Interviewer: The target is NAD(P)H nitroreductase from Eubacteriales, with this sequence: MNAIIQNMLDRHSCRSFTDQPIEQEKLDDLITAAVWAPSGMNKQTWHFTLITDTEKIQQLAAAIRKADNRPANYNFYAPTAFFIVSGERDNRNSMLDGAAALENVLLAATSLGLGSCWINQVRDTCDAPEVRALLTEFGVPETHIVNAAASLGYAAAPANVHERAENTVSIVK

The starting minibinder is: GLEDYLKNLNSDDEKVQDLAEDVEMMDTLNPKEYPEALKGILERIEEAYPSLSPEARKVVEVALQRFQERLAEAAQ

Modelled complex:
Amino acid sequence: MNAIIQNMLDRHSCRSFTDQPIEQEKLDDLITAAVWAPSGMNKQTWHFTLITDTEKIQQLAAAIRKADNRPANYNFYAPTAFFIVSGERDNRNSMLDGAAALENVLLAATSLGLGSCWINQVRDTCDAPEVRALLTEFGVPETHIVNAAASLGYAAAPANVHERAENTVSIVK
Amino acid sequence: GLEDYLKNLNSDDEKVQDLAEDVEMMDTLNPKEYPEALKGILERIEEAYPSLSPEARKVVEVALQRFQERLAEAAQ
């Protein structure tokens, strides 16, 4: 098993983070991983927003909590960084491009000794007025929707490892 | 397990699916090793509990009872 495949096997959703901040060198590597993802026709009409101010991360969680009727303590699992991928509304590949970029970020996080967790609620609520206002403040373009997001940080506990579904592969010879 | 049972009660409800992950972690994490992670997990379960169906509440109560037993064992 080569190291890259092993890293893919090791990536699991992390739902508990310490308060240890991520070092700038690791943040730069996560950004590089996102930027170098493939995109439809190489158009790269995406935008990446990395938030390391934990008060701003929790402001976003609070706005989503209200918009999506989440419990009062909804907090993205209290990460020390939060990564948002957005794309142009009228680009039909925007969702696939965002998924590819975020998966690069998740795999890079694992390779750097970080935990990560895919968060759907930013995508689902990005047009709610209070959520949109914060996204605009954070630099997300007005013409974008959020395609994907992730919590990032140092894991506070081992991940819950799930078995893989059977009968999901066909090989045509 | 308790996670699978919760997920089967309402397979389309993302909020129940997320709670099932927390219930599994509460059932498996060593409380001496991971006290802060368990605190966060318990807080999320406590906040969600009043909005759960009676069936989901029963599963959570089983998990809480098993957790209390493991806390007593860890105190030895």

Designer: Every structure and effect here is a computed prediction, not a measurement.

Interviewer: What does the first trial, E14->K + R44->L, do to the binder?

Designer: Predicted affinity is much lower. At the start, E14 in helix 2 forms a salt bridge with target R70 and a hydrogen bond to target Q121, while R44 in helix 3 rests against target Y77. The variant has no reliable placement. Lysine may be repelled by R70, but either mutation could be responsible.

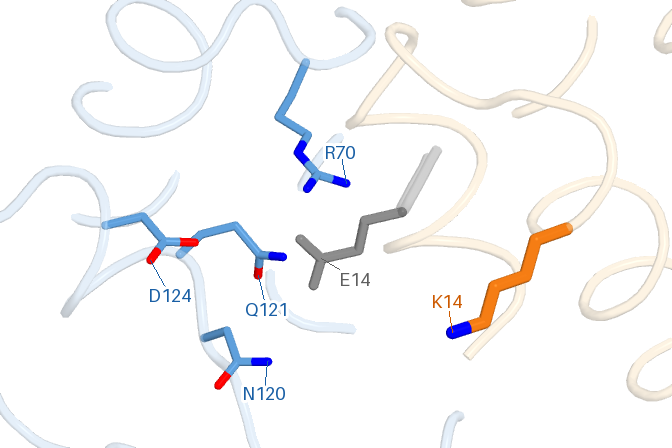
E14->K overlaid on the earlier pose near target R70, N120, Q121 and D124, with the old side chain gray, the new one orange and target residues blue. These views use one predicted model apiece and draw its polar contacts as dashes; some don't hold up in repeat predictions, and the text doesn't count them.

Interviewer: And E14->Y + D18->N?

Designer: The predicted effect is strongly negative, and the binder's position becomes uncertain. Both original acids, in helix 2, pair with target R70. Neutral replacements cannot form those salt bridges, a plausible cause, though their separate effects are unknown.

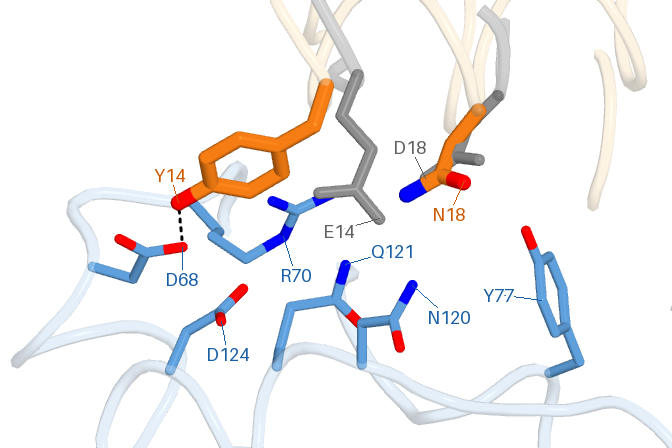
E14->Y + D18->N, with target residues including R70, Q121 and D124.

Interviewer: What about E47->N, in helix 3?

Designer: Predicted affinity is about the same. Glutamate lies along target P71, A72 and N73. The shorter asparagine touches only A72 but preserves the hydrogen bond to its backbone, so charge seems dispensable here. The binder also loses the E14 salt bridge to target R70 and the E43 backbone bond to target N73. The starting design remains the running best.

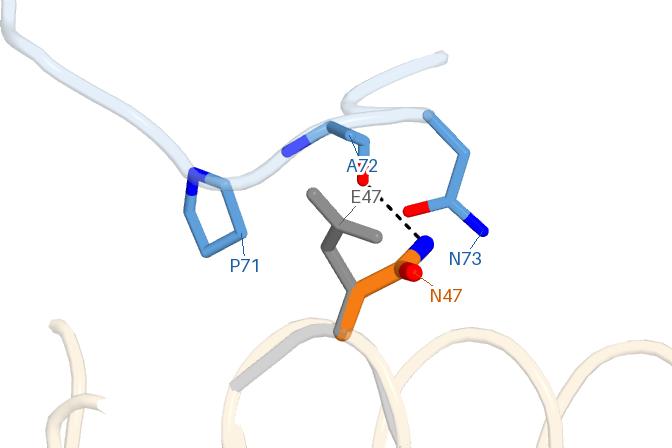
E47->N beside target P71, A72 and N73.

Interviewer: How does Y34->W fare?

Designer: Its predicted effect is negative, and large. Y34 sits in a binder loop and packs against target A157 and P158. With tryptophan, no dependable arrangement emerges. Aromatic rings often suit proline, but this one may be too bulky.

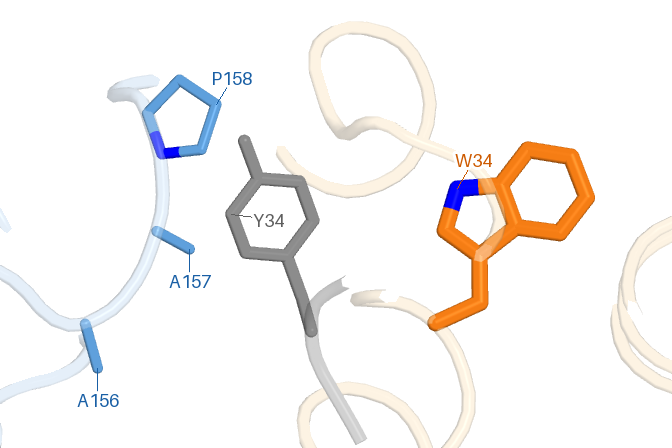
Y34->W superimposed on the earlier pose, with target A156, A157 and P158.

Interviewer: What happens with E21->M?

Designer: Predicted affinity falls a long way. From helix 2, E21 makes a salt bridge with target R15 and hydrogen bonds to target N160 and H162. Methionine has similar reach but no carboxylate, which probably explains why the binder finds no settled position.

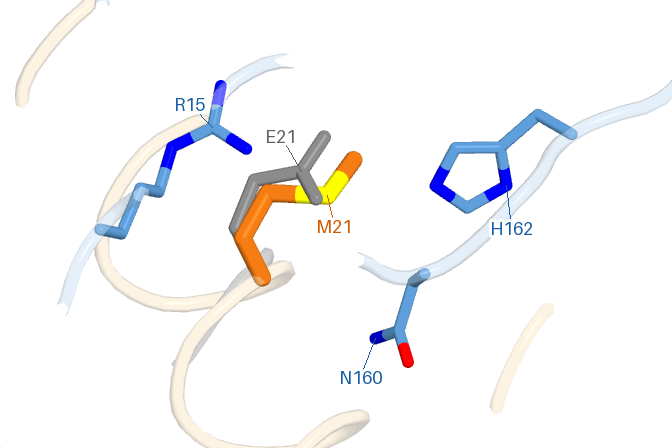
E21->M near target R15, N160 and H162.

Interviewer: And D27->L, also in helix 2?

Designer: Predicted affinity is much higher, and this becomes the running best. Neither side chain has a lasting contact with the target. Around target N160, the binder gains a backbone hydrogen bond from E21 and packing from E24, while losing the E3 hydrogen bond and M25 packing. Leucine favors helices more than aspartate does and may steady this one, but that is an inference.

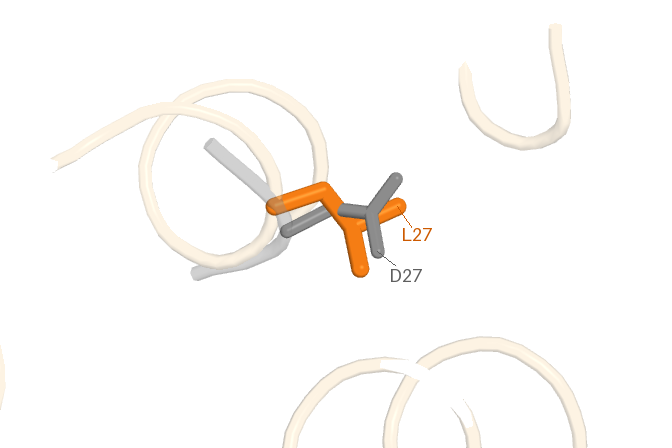
D27->L, with no target residue close enough to draw.

Interviewer: With L27 in place, what does K7->D do?

Designer: The predicted effect is sharply negative. K7, in helix 1, only grazes target H162. Aspartate makes no persistent contact, and binder M25 returns to target N160. These small shifts don't explain so large a drop.

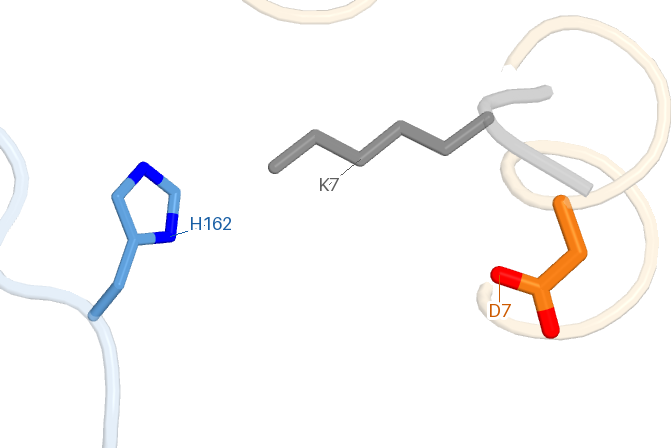
K7->D with target H162.

Interviewer: What about K15->R in the binder's helix 2?

Designer: The predicted effect is roughly neutral, so it is not kept. Lysine lies against target R70. Arginine does too, adding a salt bridge to target D68 and hydrogen bonds to the backbone of D68 and N69. Its positive charge also comes close to that of R70, which may offset the gains.

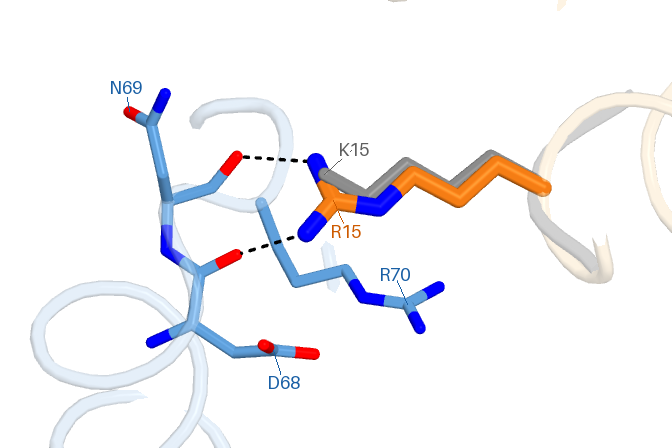
Binder K15->R beside target D68, N69 and R70.

Interviewer: How does M25->Q turn out?

Designer: Predicted affinity is higher, making this the running best. In helix 2, methionine leans on target R15. Glutamine instead packs against target N160 and hydrogen bonds to the backbone of target P158, while binder D18 gains a salt bridge with target R15. An amide plausibly suits the exposed backbone of this target loop.

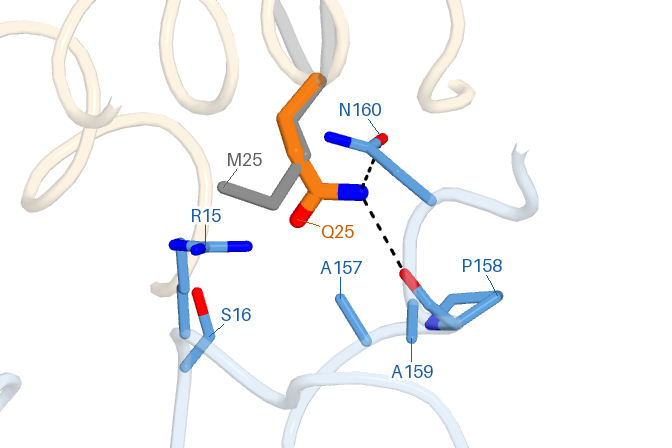
M25->Q among target residues including R15, P158 and N160.

Interviewer: And D18->I + E21->L?

Designer: Predicted affinity is far lower. Both acids pair with target R15 in the running best, and E21 also bonds to target N160 and H162. Hydrophobic side chains cannot replace those interactions, and no trustworthy complex is predicted. That fits the E21->M result, but leaves D18's own share unknown.

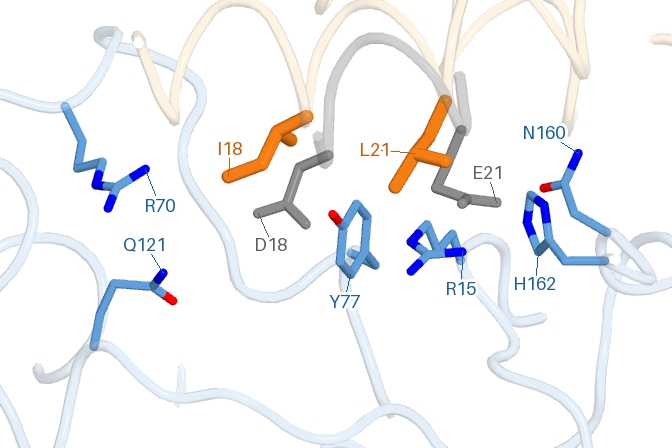
D18->I + E21->L, with target residues including R15, N160 and H162.

Interviewer: What comes of Q25->N?

Designer: A large negative effect is predicted. Asparagine hydrogen bonds to target N160 but gives up glutamine's packing there and its bond to the target P158 backbone. Binder D18 loses its salt bridge too, although binder K15 no longer crowds the charge of target R70. The amide is now one carbon closer to the helix, so reach appears to matter.

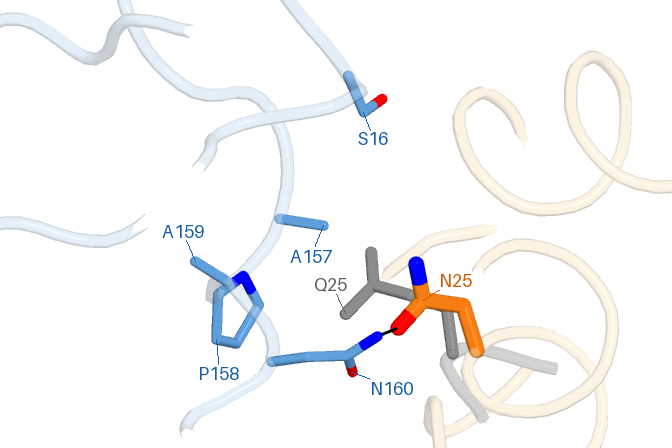
Q25->N near target P158, A159 and N160.

Interviewer: What about E47->D?

Designer: Predicted affinity is essentially unchanged, and E47 stays. Aspartate keeps the packing against target P71 and N73 and adds a hydrogen bond to the N73 backbone, while binder E43 loses its backbone bond to that residue. The exchange may simply balance out.

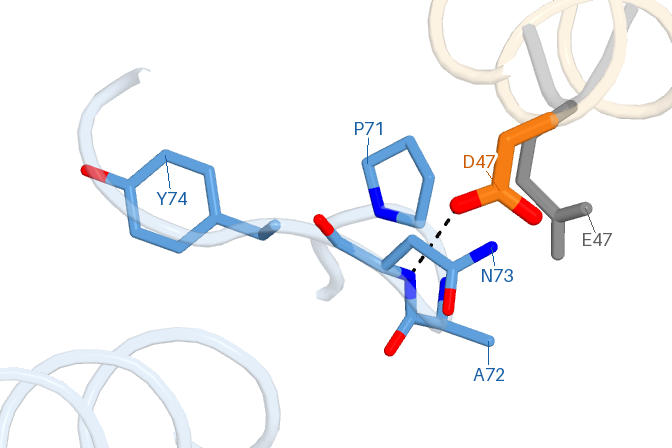
E47->D beside target P71, A72, N73 and Y74.

Interviewer: And T28->R, in helix 2?

Designer: The predicted effect is negligible, so the running best stands. Threonine just brushes target N160, and arginine finds no steady partner. This position seems peripheral.

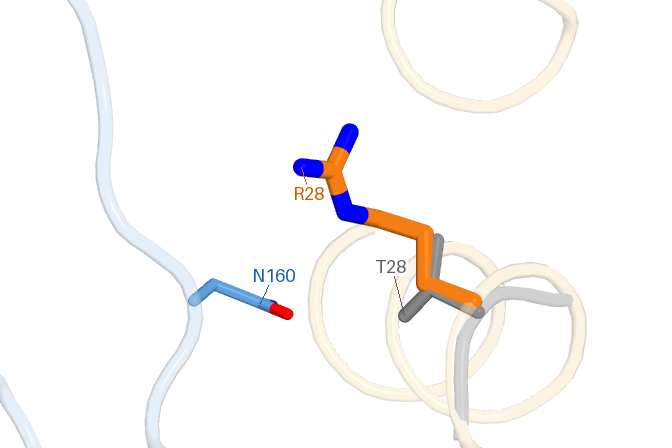
T28->R with target N160.

Interviewer: How does the binder respond to K15->F + E24->L?

Designer: Predicted affinity is lower. Phenylalanine packs on target P71, abandoning lysine's contact with target R70 and hydrogen bond to the target D68 backbone. At position 24 in helix 2, leucine touches target N160 as glutamate does, and binder A37 newly meets target A156. The lost hydrogen bond could matter, but the mutations cannot be judged separately.

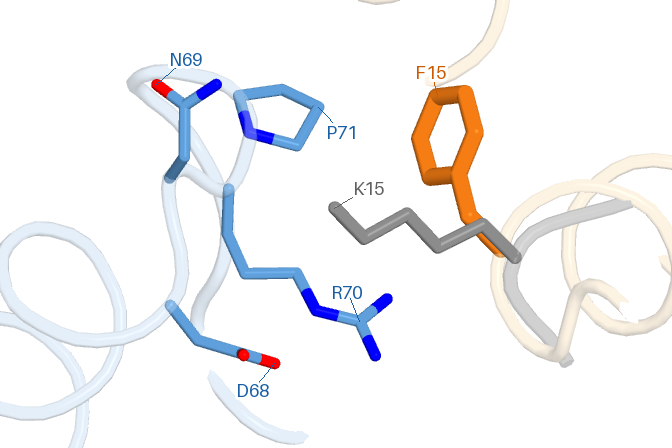
K15->F near target D68, N69, R70 and P71.

Interviewer: And K15->R + E47->N?

Designer: The predicted effect is positive, giving a new running best. Binder R15 adds a salt bridge to target D68 and a bond to the target N69 backbone, though it still sits near the like charge of target R70. N47 leaves target P71 and N73 to pack against A72 and bond to its backbone. Binder E43 now bonds to target N73 through its side chain instead of its backbone. Each mutation alone has little predicted effect in earlier designs, so the gain may depend on their pairing or on the changed background.

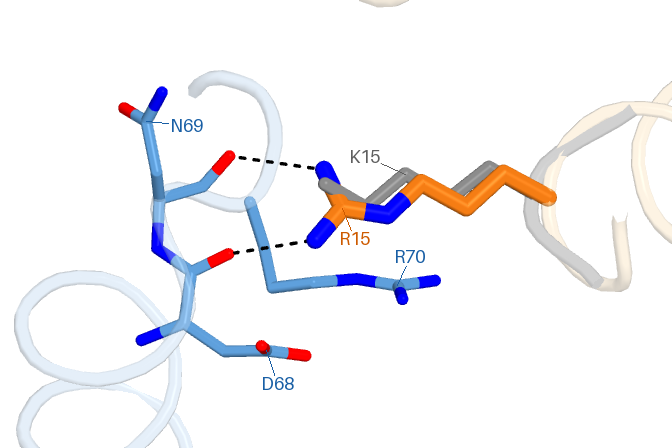
Binder K15->R with target D68, N69 and R70.

Interviewer: Which design is best overall?

Designer: That one, carrying K15->R + M25->Q + D27->L + E47->N. Its interface is confidently modelled, and its predicted affinity is much higher than at the start. Its sequence is: GLEDYLKNLNSDDERVQDLAEDVEQMLTLNPKEYPEALKGILERIENAYPSLSPEARKVVEVALQRFQERLAEAAQ

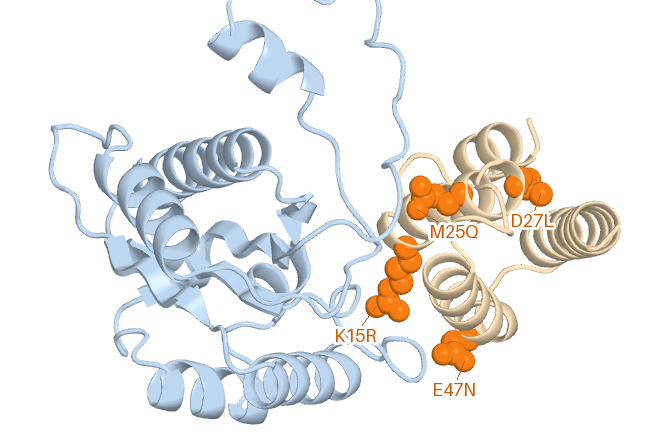
The final complex, with the target pale blue, the binder pale orange and side chains that differ from the start as orange spheres.

Interviewer: What does this target want from a binder?

Designer: The predictions favor a largely polar face on helix 2. Glutamate at 21 engages target R15, N160 and H162, and glutamine at 25 reaches the target P158 backbone. D18 pairs with target R15, and E14 bonds to target N120 and Q121, though neither is tested alone. Leucine is favored at 27, despite making no steady contact.

Binder L29 and Y34 cover target A157 and P158, while R44 rests on target Y77. Arginine at 15, facing target D68, is favored together with asparagine at 47, facing target A72. Position 47 otherwise tolerates either acid, and 28 accepts arginine.

The predictions argue against hydrophobic residues at 21, asparagine at 25, tryptophan at 34, aspartate at 7, and removing the acids at 14 and 18 together.